Biochemist: The target is Cmr5, a small subunit of type III-B CRISPR complexes, and the starting design is a 64-residue minibinder.

Target: MLRSLEQERAKYAWECIQEVKEEGEELQKNYNSYVKKAPTLIQTNGLPNALAFYYNRRKREKAYELLYKHIADWNQVKRIRGDKEFLLWIVEDASSMDVFQVTGEVIALLNWMKRFAEAELKGEET

Starting binder: MKKEEFLKILKEERDNSKIIIRATIFVAENPYTKKQDKMVDTMQRLIKEPIKASEVLEELIKTI

Computed backbone of the complex, before any changes:
Amino acid sequence: MLRSLEQERAKYAWECIQEVKEEGEELQKNYNSYVKKAPTLIQTNGLPNALAFYYNRRKREKAYELLYKHIADWNQVKRIRGDKEFLLWIVEDASSMDVFQVTGEVIALLNWMKRFAEAELKGEET
Amino acid sequence: MKKEEFLKILKEERDNSKIIIRATIFVAENPYTKKQDKMVDTMQRLIKEPIKASEVLEELIKTI
């Protein structure tokens, strides 16, 4: 049975947001804020730098850890990257074309994730 | 990763973005200080200003 790539993005994005919904209110608010800003950060500073920003902060904020994980675990990203850790792959293996392709896949995913986050996660009440 | 290996990698790298990522990974994978964490954050904000990012990297290197 064929499923469109857009349907796969939406399904994975929904699953990511449901995982975050299991977390406490503060984490949900933070993740919601970060995922809404992620496409702009990537477009302005590039995917590698955005990933480094999230990676640097993951030990202090689980919301950044989850966002990094959700981006890295997306099947369309893994199809291009393989099993290597994302930032390490970028600095050791990825071509400019690889980074360009992965960036497109990440932005397309994030557009679904931010719409579901807005609908499902805590955020506007604070 | 050992300090000496990190420094060797940095001397061979030319891309400011990759240098910033290498520094980010190194600080994240070792016991870090608030000063080192702040320096990496500053380098990330200097992605488009490689000369300034290099100055912060030099300060970071003094702390490791």
């Amino acid at each position: 049975m064929l499923r469109s790539l857009e349907q796969e993005r939406a399904k994975y994005a929904w699953e990511c947001i449901q995982e975050v919904k299991e977390e406490g209110e503060e984490l949900q608010k933070n993740y919601n804020s970060y995922v809404k800003k992620a496409p702009t950060l990537i477009q302005t500073n590039g995917l590698p730098n955005a990933l480094a920003f999230y990676y640097n902060r993951r030990k202090r904020e689980k919301a950044y850890e989850l966002l990094y994980k959700h981006i890295a675990d997306w099947n369309q990203v893994k199809r291009i990257r393989g099993d290597k850790e994302f930032l390490l792959w970028i600095v050791e293996d990825a071509s400019s074309m690889d980074v360009f392709q992965v960036t497109g896949e990440v932005i397309a995913l994030l557009n679904w994730m931010k719409r579901f986050a807005e609908a499902e996660l805590k955020g506007e009440e604070t | 990763m050992k300090k000496e290996e990190f420094l060797k990698i940095l001397k061979e790298e030319r891309d400011n973005s990759k240098i910033i990522i290498r520094a980010t990974i190194f600080v994240a994978e070792n016991p870090y200080t608030k000063k080192q964490d702040k320096m990496v954050d500053t380098m990330q904000r200097l992605i488009k200003e490689p000369i300034k990012a290099s100055e912060v990297l030099e300060e970071l290197i003094k702390t490791i």

What is the site like?

Structural biologist: It is mostly helical. One stretch of the target offers polar Asn45, Asn49 and Asn56, nonpolar Pro48 and Ala52, aromatic Phe53 and Tyr55, and basic Arg57 and Arg60. Another supplies hydrophobic Leu87, Leu88 and Val91. Every structure and binding effect here comes from computation, not measurement.

Biochemist: Each candidate is built on the incumbent, the best design so far, and compared with it. Is I21L+I25A+Y32F harmful or helpful?

Structural biologist: Harmful, the prediction says. It reshapes one isoleucine on the binder's second helix, trims another and removes a hydroxyl from a loop. Neither the start nor this candidate can be placed reliably on Cmr5, so no contacts explain the result.

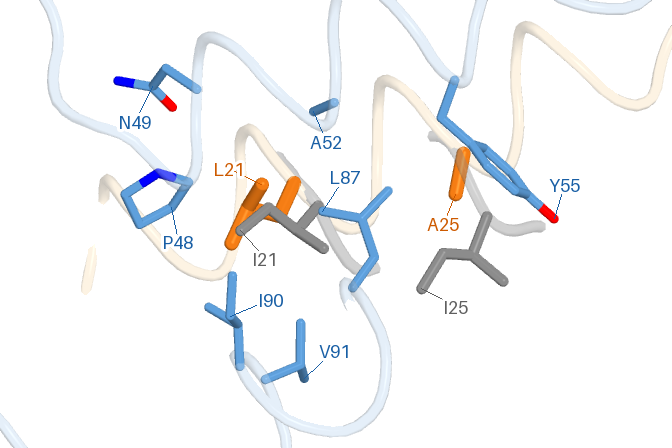
I21L and I25A with target Pro48, Tyr55, Leu87 and Val91, with old side chains in gray, new ones in orange and target residues in blue. Here and below, any dashes link polar atoms that lie close in one sampled model; the text counts only contacts that most of the models share.

Biochemist: Would S17L+T24W+E29F be a step backward for this binder?

Structural biologist: Yes, predicted binding worsens. Three polar side chains on the second helix become larger and hydrophobic, yet the binder still finds no dependable position. Extra hydrophobic surface generally helps only when it has a matching surface to rest against.

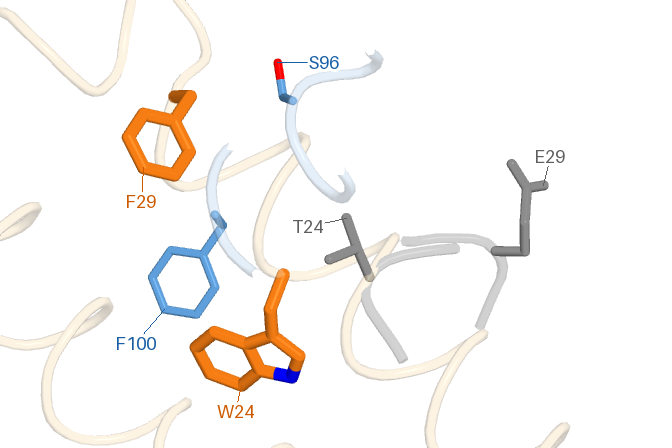
E29F and T24W with target Ser96 and Phe100, the old binder overlaid on the new pose.

Biochemist: Categorise R22F+Y32W: affinity-enhancing, affinity-reducing or affinity-neutral.

Structural biologist: Affinity-reducing, as modelled. Binder Arg22 trades its charge for an aromatic ring, and the ring at loop position 32 grows. The binding geometry is uncertain before and after, which leaves the cause open.

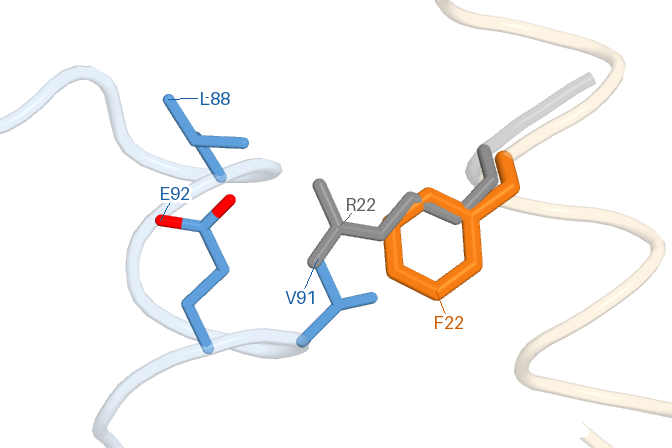
R22F with target Leu88, Val91 and Glu92.

Biochemist: Is the effect of D15E+A23L+Q44H on affinity positive, negative or null?

Structural biologist: Negative, by the calculation. The edits lengthen an acidic loop residue, add bulk to the second helix and put a histidine on the third. Again there is no trustworthy interface to interpret, and the start remains the incumbent.

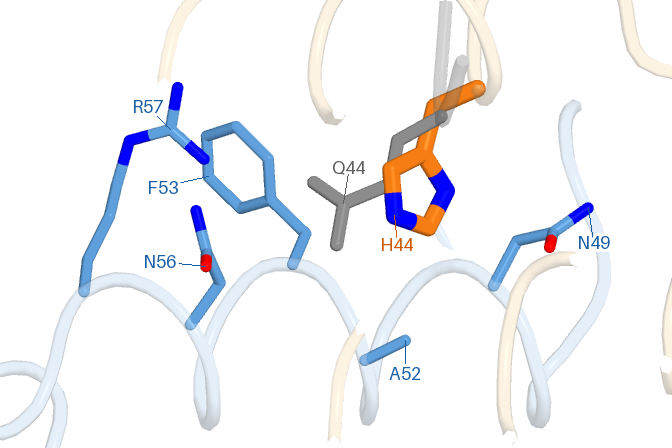
Q44H with target Asn49, Ala52, Phe53, Asn56 and Arg57.

Biochemist: Does I19A+I25M+D37K help or harm?

Structural biologist: It is predicted to help, and all three edits carry forward. The binder now takes a definite position, with its Met25 against target Tyr55, Leu87 and Leu88. Flexible, unbranched methionine plausibly fits that hydrophobic patch better than isoleucine. Binder Ala19 makes no lasting contact, and its Lys37 sits near target Arg60, a pairing of like charges. That makes Met25 the tempting explanation, but the edits come together and none can take sole credit.

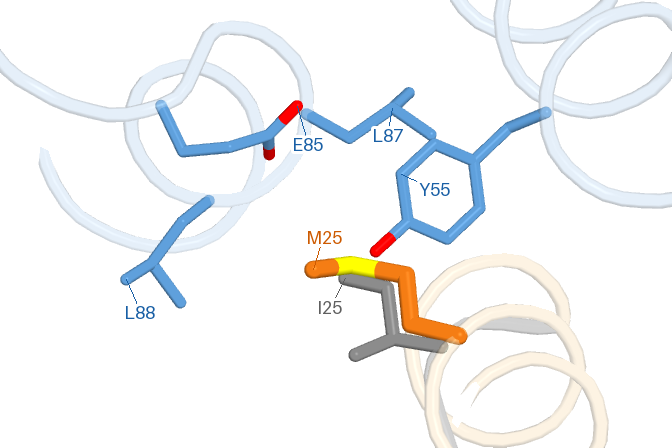
I25M with target Tyr55, Glu85, Leu87 and Leu88.

Biochemist: Would Y32W+V40Q+Q44R set the new incumbent back?

Structural biologist: Yes, modelled binding worsens. In the incumbent, Gln44 hydrogen-bonds to target Arg57 and the backbone of target Ala52, Val40 just grazes target Asn56, and Tyr32 has no regular partner. The candidate has no reliable placement, so I cannot say which edit is responsible.

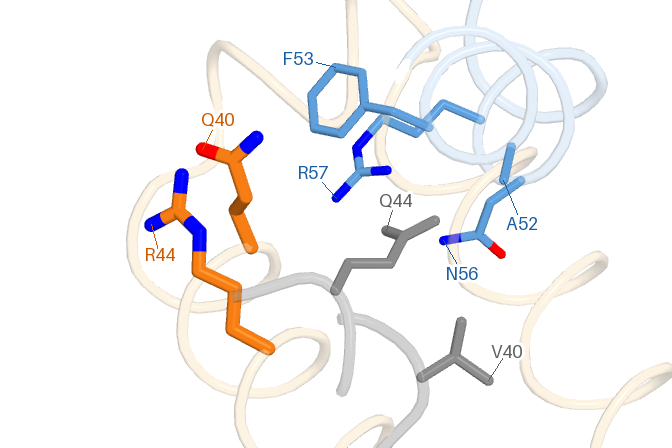
Q44R and V40Q, overlaid on the earlier pose, with target Ala52, Asn56 and Arg57.

Biochemist: Is I21T+R22Q affinity-enhancing, reducing or neutral?

Structural biologist: Strongly affinity-reducing in the prediction. Binder Ile21 rests on target Pro48 and Val91, while binder Arg22 lies against that valine and hydrogen-bonds to its backbone. Threonine offers less hydrophobic surface and glutamine less reach, which may be why the candidate no longer settles on the site.

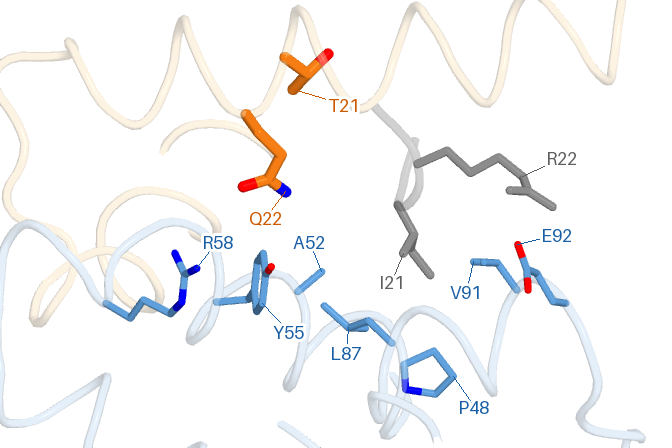
I21T and R22Q, overlaid on the earlier pose, with target Pro48, Leu87 and Val91.

Biochemist: Does K18M+E29M+K37L have a positive, negative or null effect?

Structural biologist: A large negative one on computed affinity, with the placement now uncertain. The incumbent's Lys18 touches target Val91. Its Glu29 packs against and hydrogen-bonds to target Tyr55, and forms a salt bridge with target Arg58. Methionine cannot replace those polar bonds, a loss that may outweigh any relief from removing binder Lys37's charge near target Arg60.

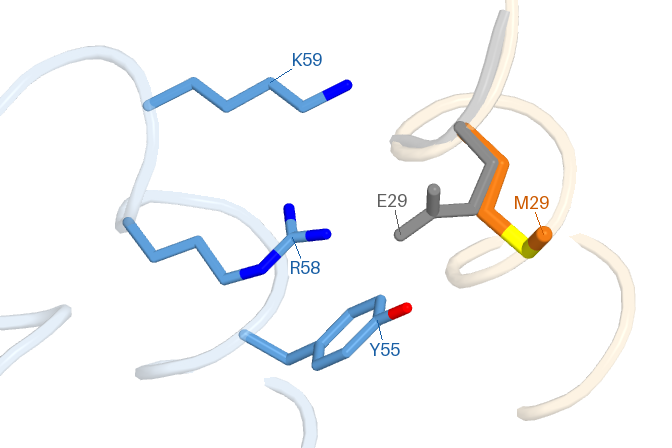
E29M, overlaid on the earlier pose, with target Tyr55, Arg58 and Lys59.

Biochemist: Is A28V+P31H+I47H harmful or helpful?

Structural biologist: Helpful, according to the prediction, so this becomes the incumbent. Binder Val28 keeps alanine's contact with target Tyr55 and its backbone hydrogen bond to target Lys59, and its extra bulk also packs against target Asn56 and Lys59. Binder Ile47 touches target Asn45 and Asn49; His47 gives up the latter but adds a hydrogen bond to Asn45, which seems to suit this polar spot. The binder's Val40 now rests on target Asn56, while its His31 finds no steady partner. The separate contributions are unknown.

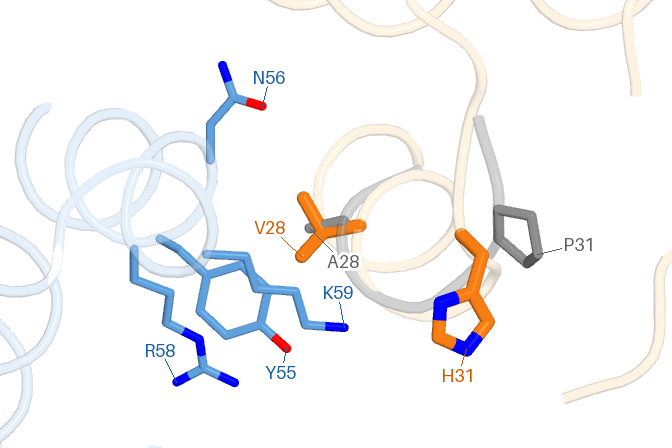
A28V and P31H with target Tyr55, Asn56, Arg58 and Lys59.

Biochemist: Would I21Q+V40P+H47N be a step backward?

Structural biologist: Yes, predicted binding worsens sharply, and no clear interface remains. Glutamine puts a polar group where binder Ile21 meets target Pro48, Leu87 and Val91. Proline may distort the third helix where binder Val40 meets target Asn56, and asparagine may not reproduce binder His47's bond to target Asn45.

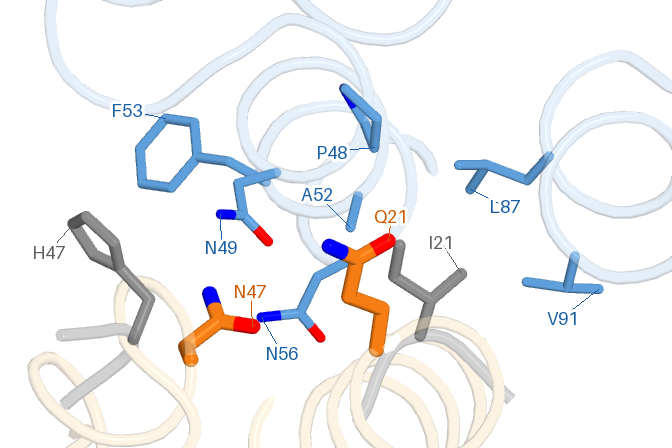
I21Q and H47N, overlaid on the earlier pose, with target Pro48, Asn49, Leu87 and Val91.

Biochemist: How would you categorise M25I+T33S+K37Y?

Structural biologist: As greatly reducing modelled affinity, with no dependable binding geometry. Binder Thr33 has no stable contact and binder Lys37 only brushes target Arg60. Suspicion therefore falls on losing methionine's fit against target Tyr55, Leu87 and Leu88, although the bulky new tyrosine could also interfere.

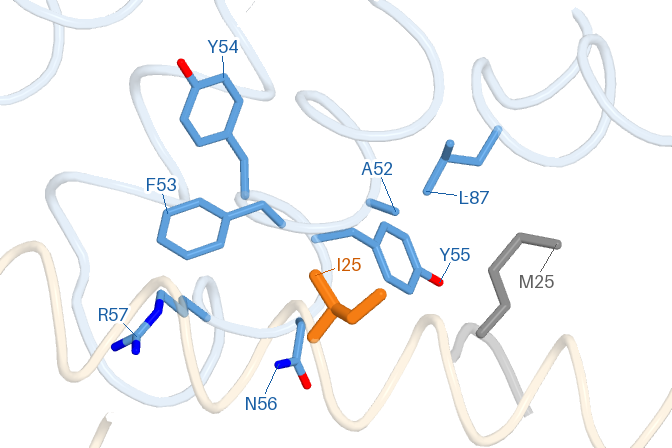
M25I, overlaid on the earlier pose, with target Tyr55, Asn56 and Leu87.

Biochemist: Is the effect of K18Q+I21V+V40I positive, negative or null?

Structural biologist: Strongly negative for expected affinity, and the binder loses its defined position. The edits look mild, but all alter packing residues: binder Lys18 on target Val91, binder Ile21 on target Pro48, Leu87 and Val91, and binder Val40 on target Asn56. Side-chain size may matter here as well as chemical class.

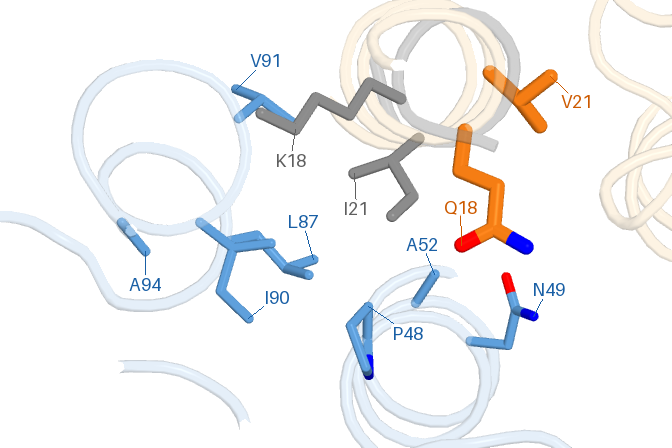
I21V and K18Q, overlaid on the earlier pose, with target Pro48, Leu87 and Val91.

Biochemist: Is K34E+Q44R helpful or harmful?

Structural biologist: Very helpful, as predicted, and both edits join the incumbent. Binder Lys34 has no consistent partner, whereas Glu34 forms a salt bridge with target Arg60. Binder Gln44 hydrogen-bonds to the target's Ala52 backbone and Asn56; Arg44 instead bonds to target Asn49 and lies along Asn49, Ala52 and Phe53, despite the like charge of target Arg57 nearby.

Other contacts shift too. Binder Thr24 gains packing on target Ala52, and binder Lys37 a backbone hydrogen bond to target Asn56. Binder Glu29 loses its salt bridge, and binder Val40 and Asp41 lose their contacts with Asn56. Since Q44R also appears in an earlier losing candidate, either its value depends on context or Glu34 supplies much of the gain.

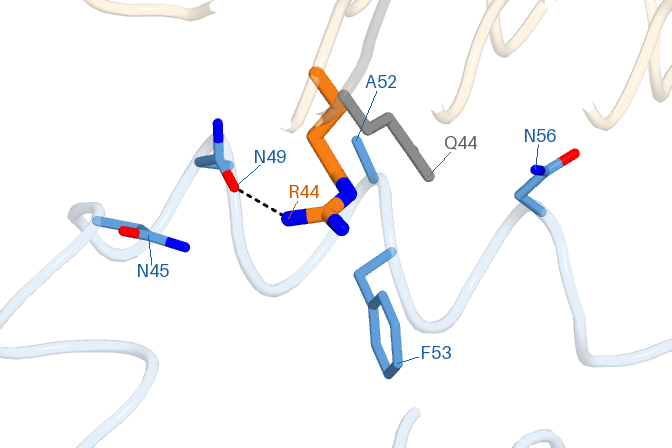
Q44R with target Asn45, Asn49, Ala52, Phe53 and Asn56.

Biochemist: Would M25I+K37Y+R45A be a step backward?

Structural biologist: Yes, a long one in predicted binding, with no credible placement. It replaces binder Met25 on the hydrophobic patch and binder Lys37 beside target Asn56. A backbone bond need not depend on lysine, but tyrosine might disturb the local fit. Binder Arg45 has no persistent contact to lose.

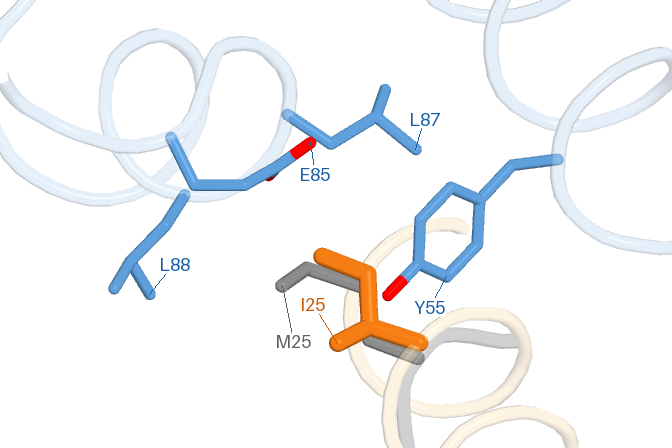
M25I with target Tyr55, Glu85, Leu87 and Leu88.

Biochemist: Categorise M25I+K37Y+K38N: enhancing, reducing or neutral.

Structural biologist: Heavily affinity-reducing in the model, and again the interface is unresolved. Binder Lys38 does not steadily engage the target. The recurring pair M25I+K37Y looks like the common cause, though these candidates cannot separate its two members.

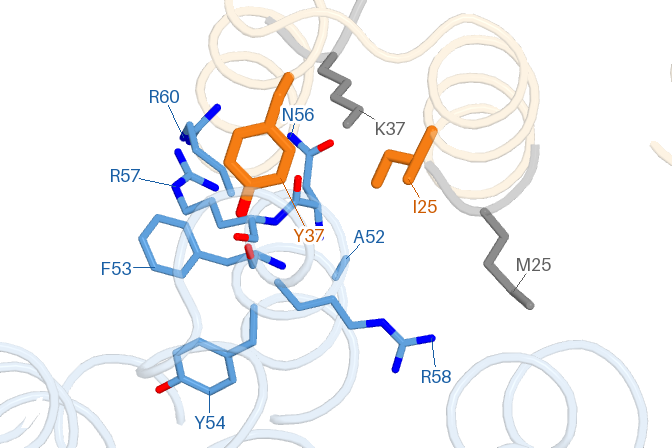
M25I and K37Y, overlaid on the earlier pose, with target Asn56, Arg57 and Arg60.

Biochemist: Is T24L+K37S+R44W positive, negative or null for affinity?

Structural biologist: Markedly negative, by prediction, with no settled position. Binder Thr24 fits against target Ala52 and Asn56, where leucine may be too large. Tryptophan is unlikely to reproduce binder Arg44's hydrogen bonding to target Asn49, and serine could loosen the helix where binder Lys37 bonds to Asn56.

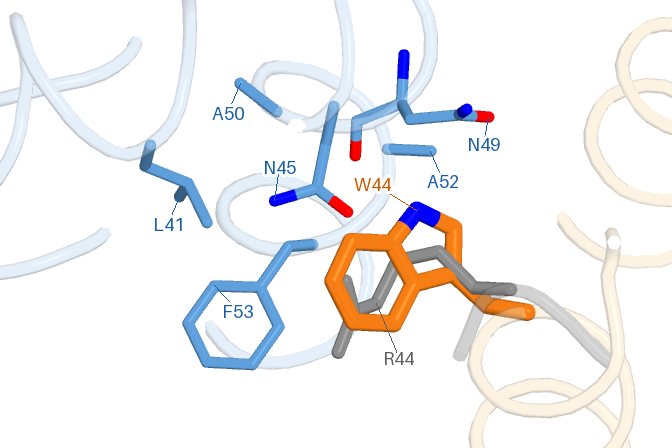
R44W with target Asn45, Asn49, Ala52 and Phe53.

Biochemist: Does S17R+R22Y harm or help?

Structural biologist: It harms computed binding badly, leaving the geometry uncertain. Binder Ser17 only skims target Pro48, so arginine may crowd that spot. Tyrosine at binder position 22 could still offer packing, but probably not the same hydrogen bond to the backbone of target Val91.

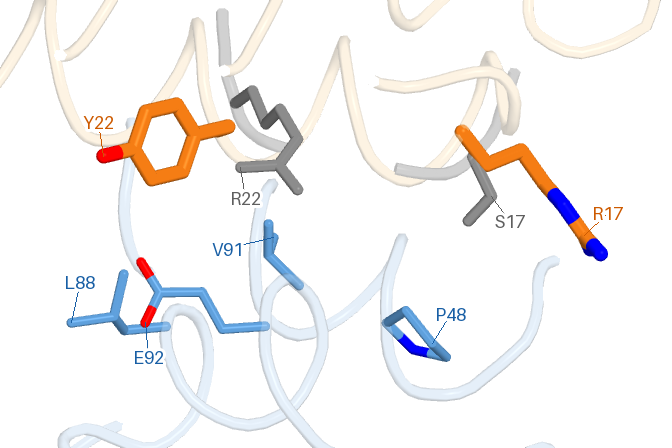
R22Y and S17R with target Pro48, Leu88, Val91 and Glu92.

Biochemist: Would R22W+E29N+E34M move the binder backward?

Structural biologist: Yes, expected binding is far worse, and no convincing complex emerges. Three polar links are at stake together: binder Arg22 to the backbone of target Val91, binder Glu29 to target Tyr55, and binder Glu34 to target Arg60. Methionine cannot form the salt bridge, and the other replacements may lack the reach or shape for those hydrogen bonds.

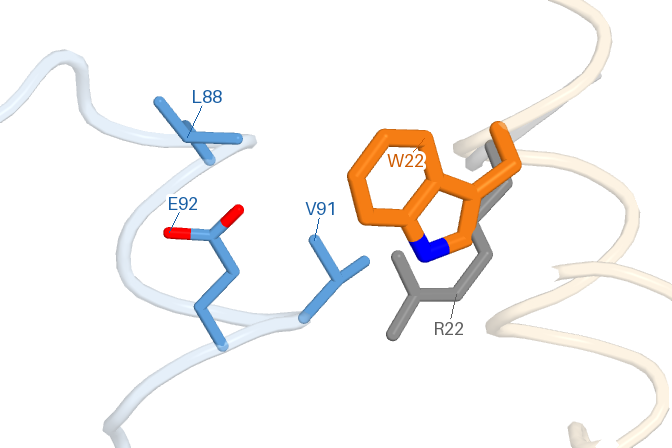
R22W, overlaid on the earlier pose, with target Leu88, Val91 and Glu92.

Biochemist: Is M25I+Y32L affinity-enhancing, affinity-reducing or affinity-neutral?

Structural biologist: Strongly affinity-reducing, the prediction says. Binder Met25 spans target Tyr55, Leu87 and Leu88, whereas Ile25 reaches only Leu87. Binder position 32 makes no lasting contact with either side chain. This suggests that shorter, branched isoleucine is costly even without K37Y, though an indirect effect of the loop edit remains possible.

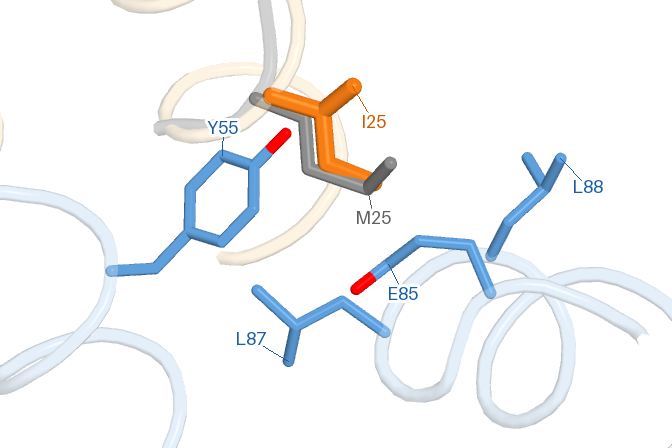
M25I with target Tyr55, Glu85, Leu87 and Leu88.

Biochemist: Which design comes out best overall?

Structural biologist: The incumbent, which combines I19A+I25M+D37K, A28V+P31H+I47H and K34E+Q44R. It is predicted to bind far better than the start, with a confidently modelled interface.

Final binder: MKKEEFLKILKEERDNSKAIIRATMFVVENHYTEKQKKMVDTMRRLHKEPIKASEVLEELIKTI

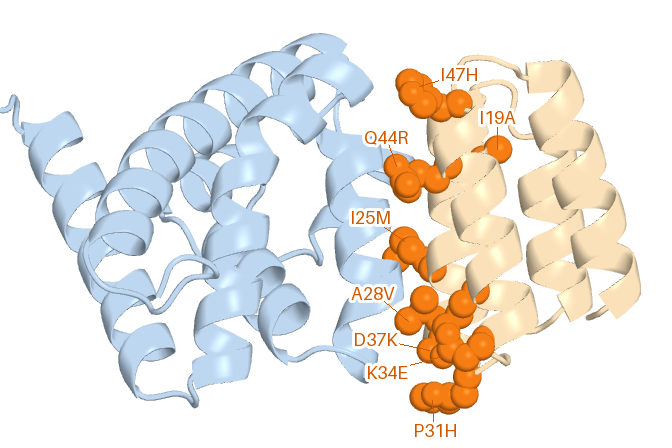
The whole final complex, with the target pale blue, the binder pale orange and side chains that differ from the start as orange spheres.

Biochemist: So what does this target want from a binder?

Structural biologist: The predictions favor a hydrophobic centre on the binder's second helix: isoleucine at 21 for target Pro48, Leu87 and Val91, and long, flexible methionine at 25 for target Tyr55, Leu87 and Leu88. The binder's compact Thr24 and Val28 cover target Ala52, Tyr55 and Asn56, while its long Lys18 and Arg22 lie against target Val91.

Around that centre they favor matched polar partners. Binder Arg22, Glu29, Arg44 and His47 hydrogen-bond to the target's Val91 backbone, Tyr55, Asn49 and Asn45, respectively, and binder Lys37 makes a backbone bond to target Asn56. The binder's acidic Glu34 and Asp41 pair with target Arg60 and Arg57.

They disfavor isoleucine at binder position 25, smaller or polar residues at 21, aromatics at 22, extra bulk at 24, and hydrophobic replacements for the polar partners. Every candidate carries several edits, so each of these single-position preferences remains an inference.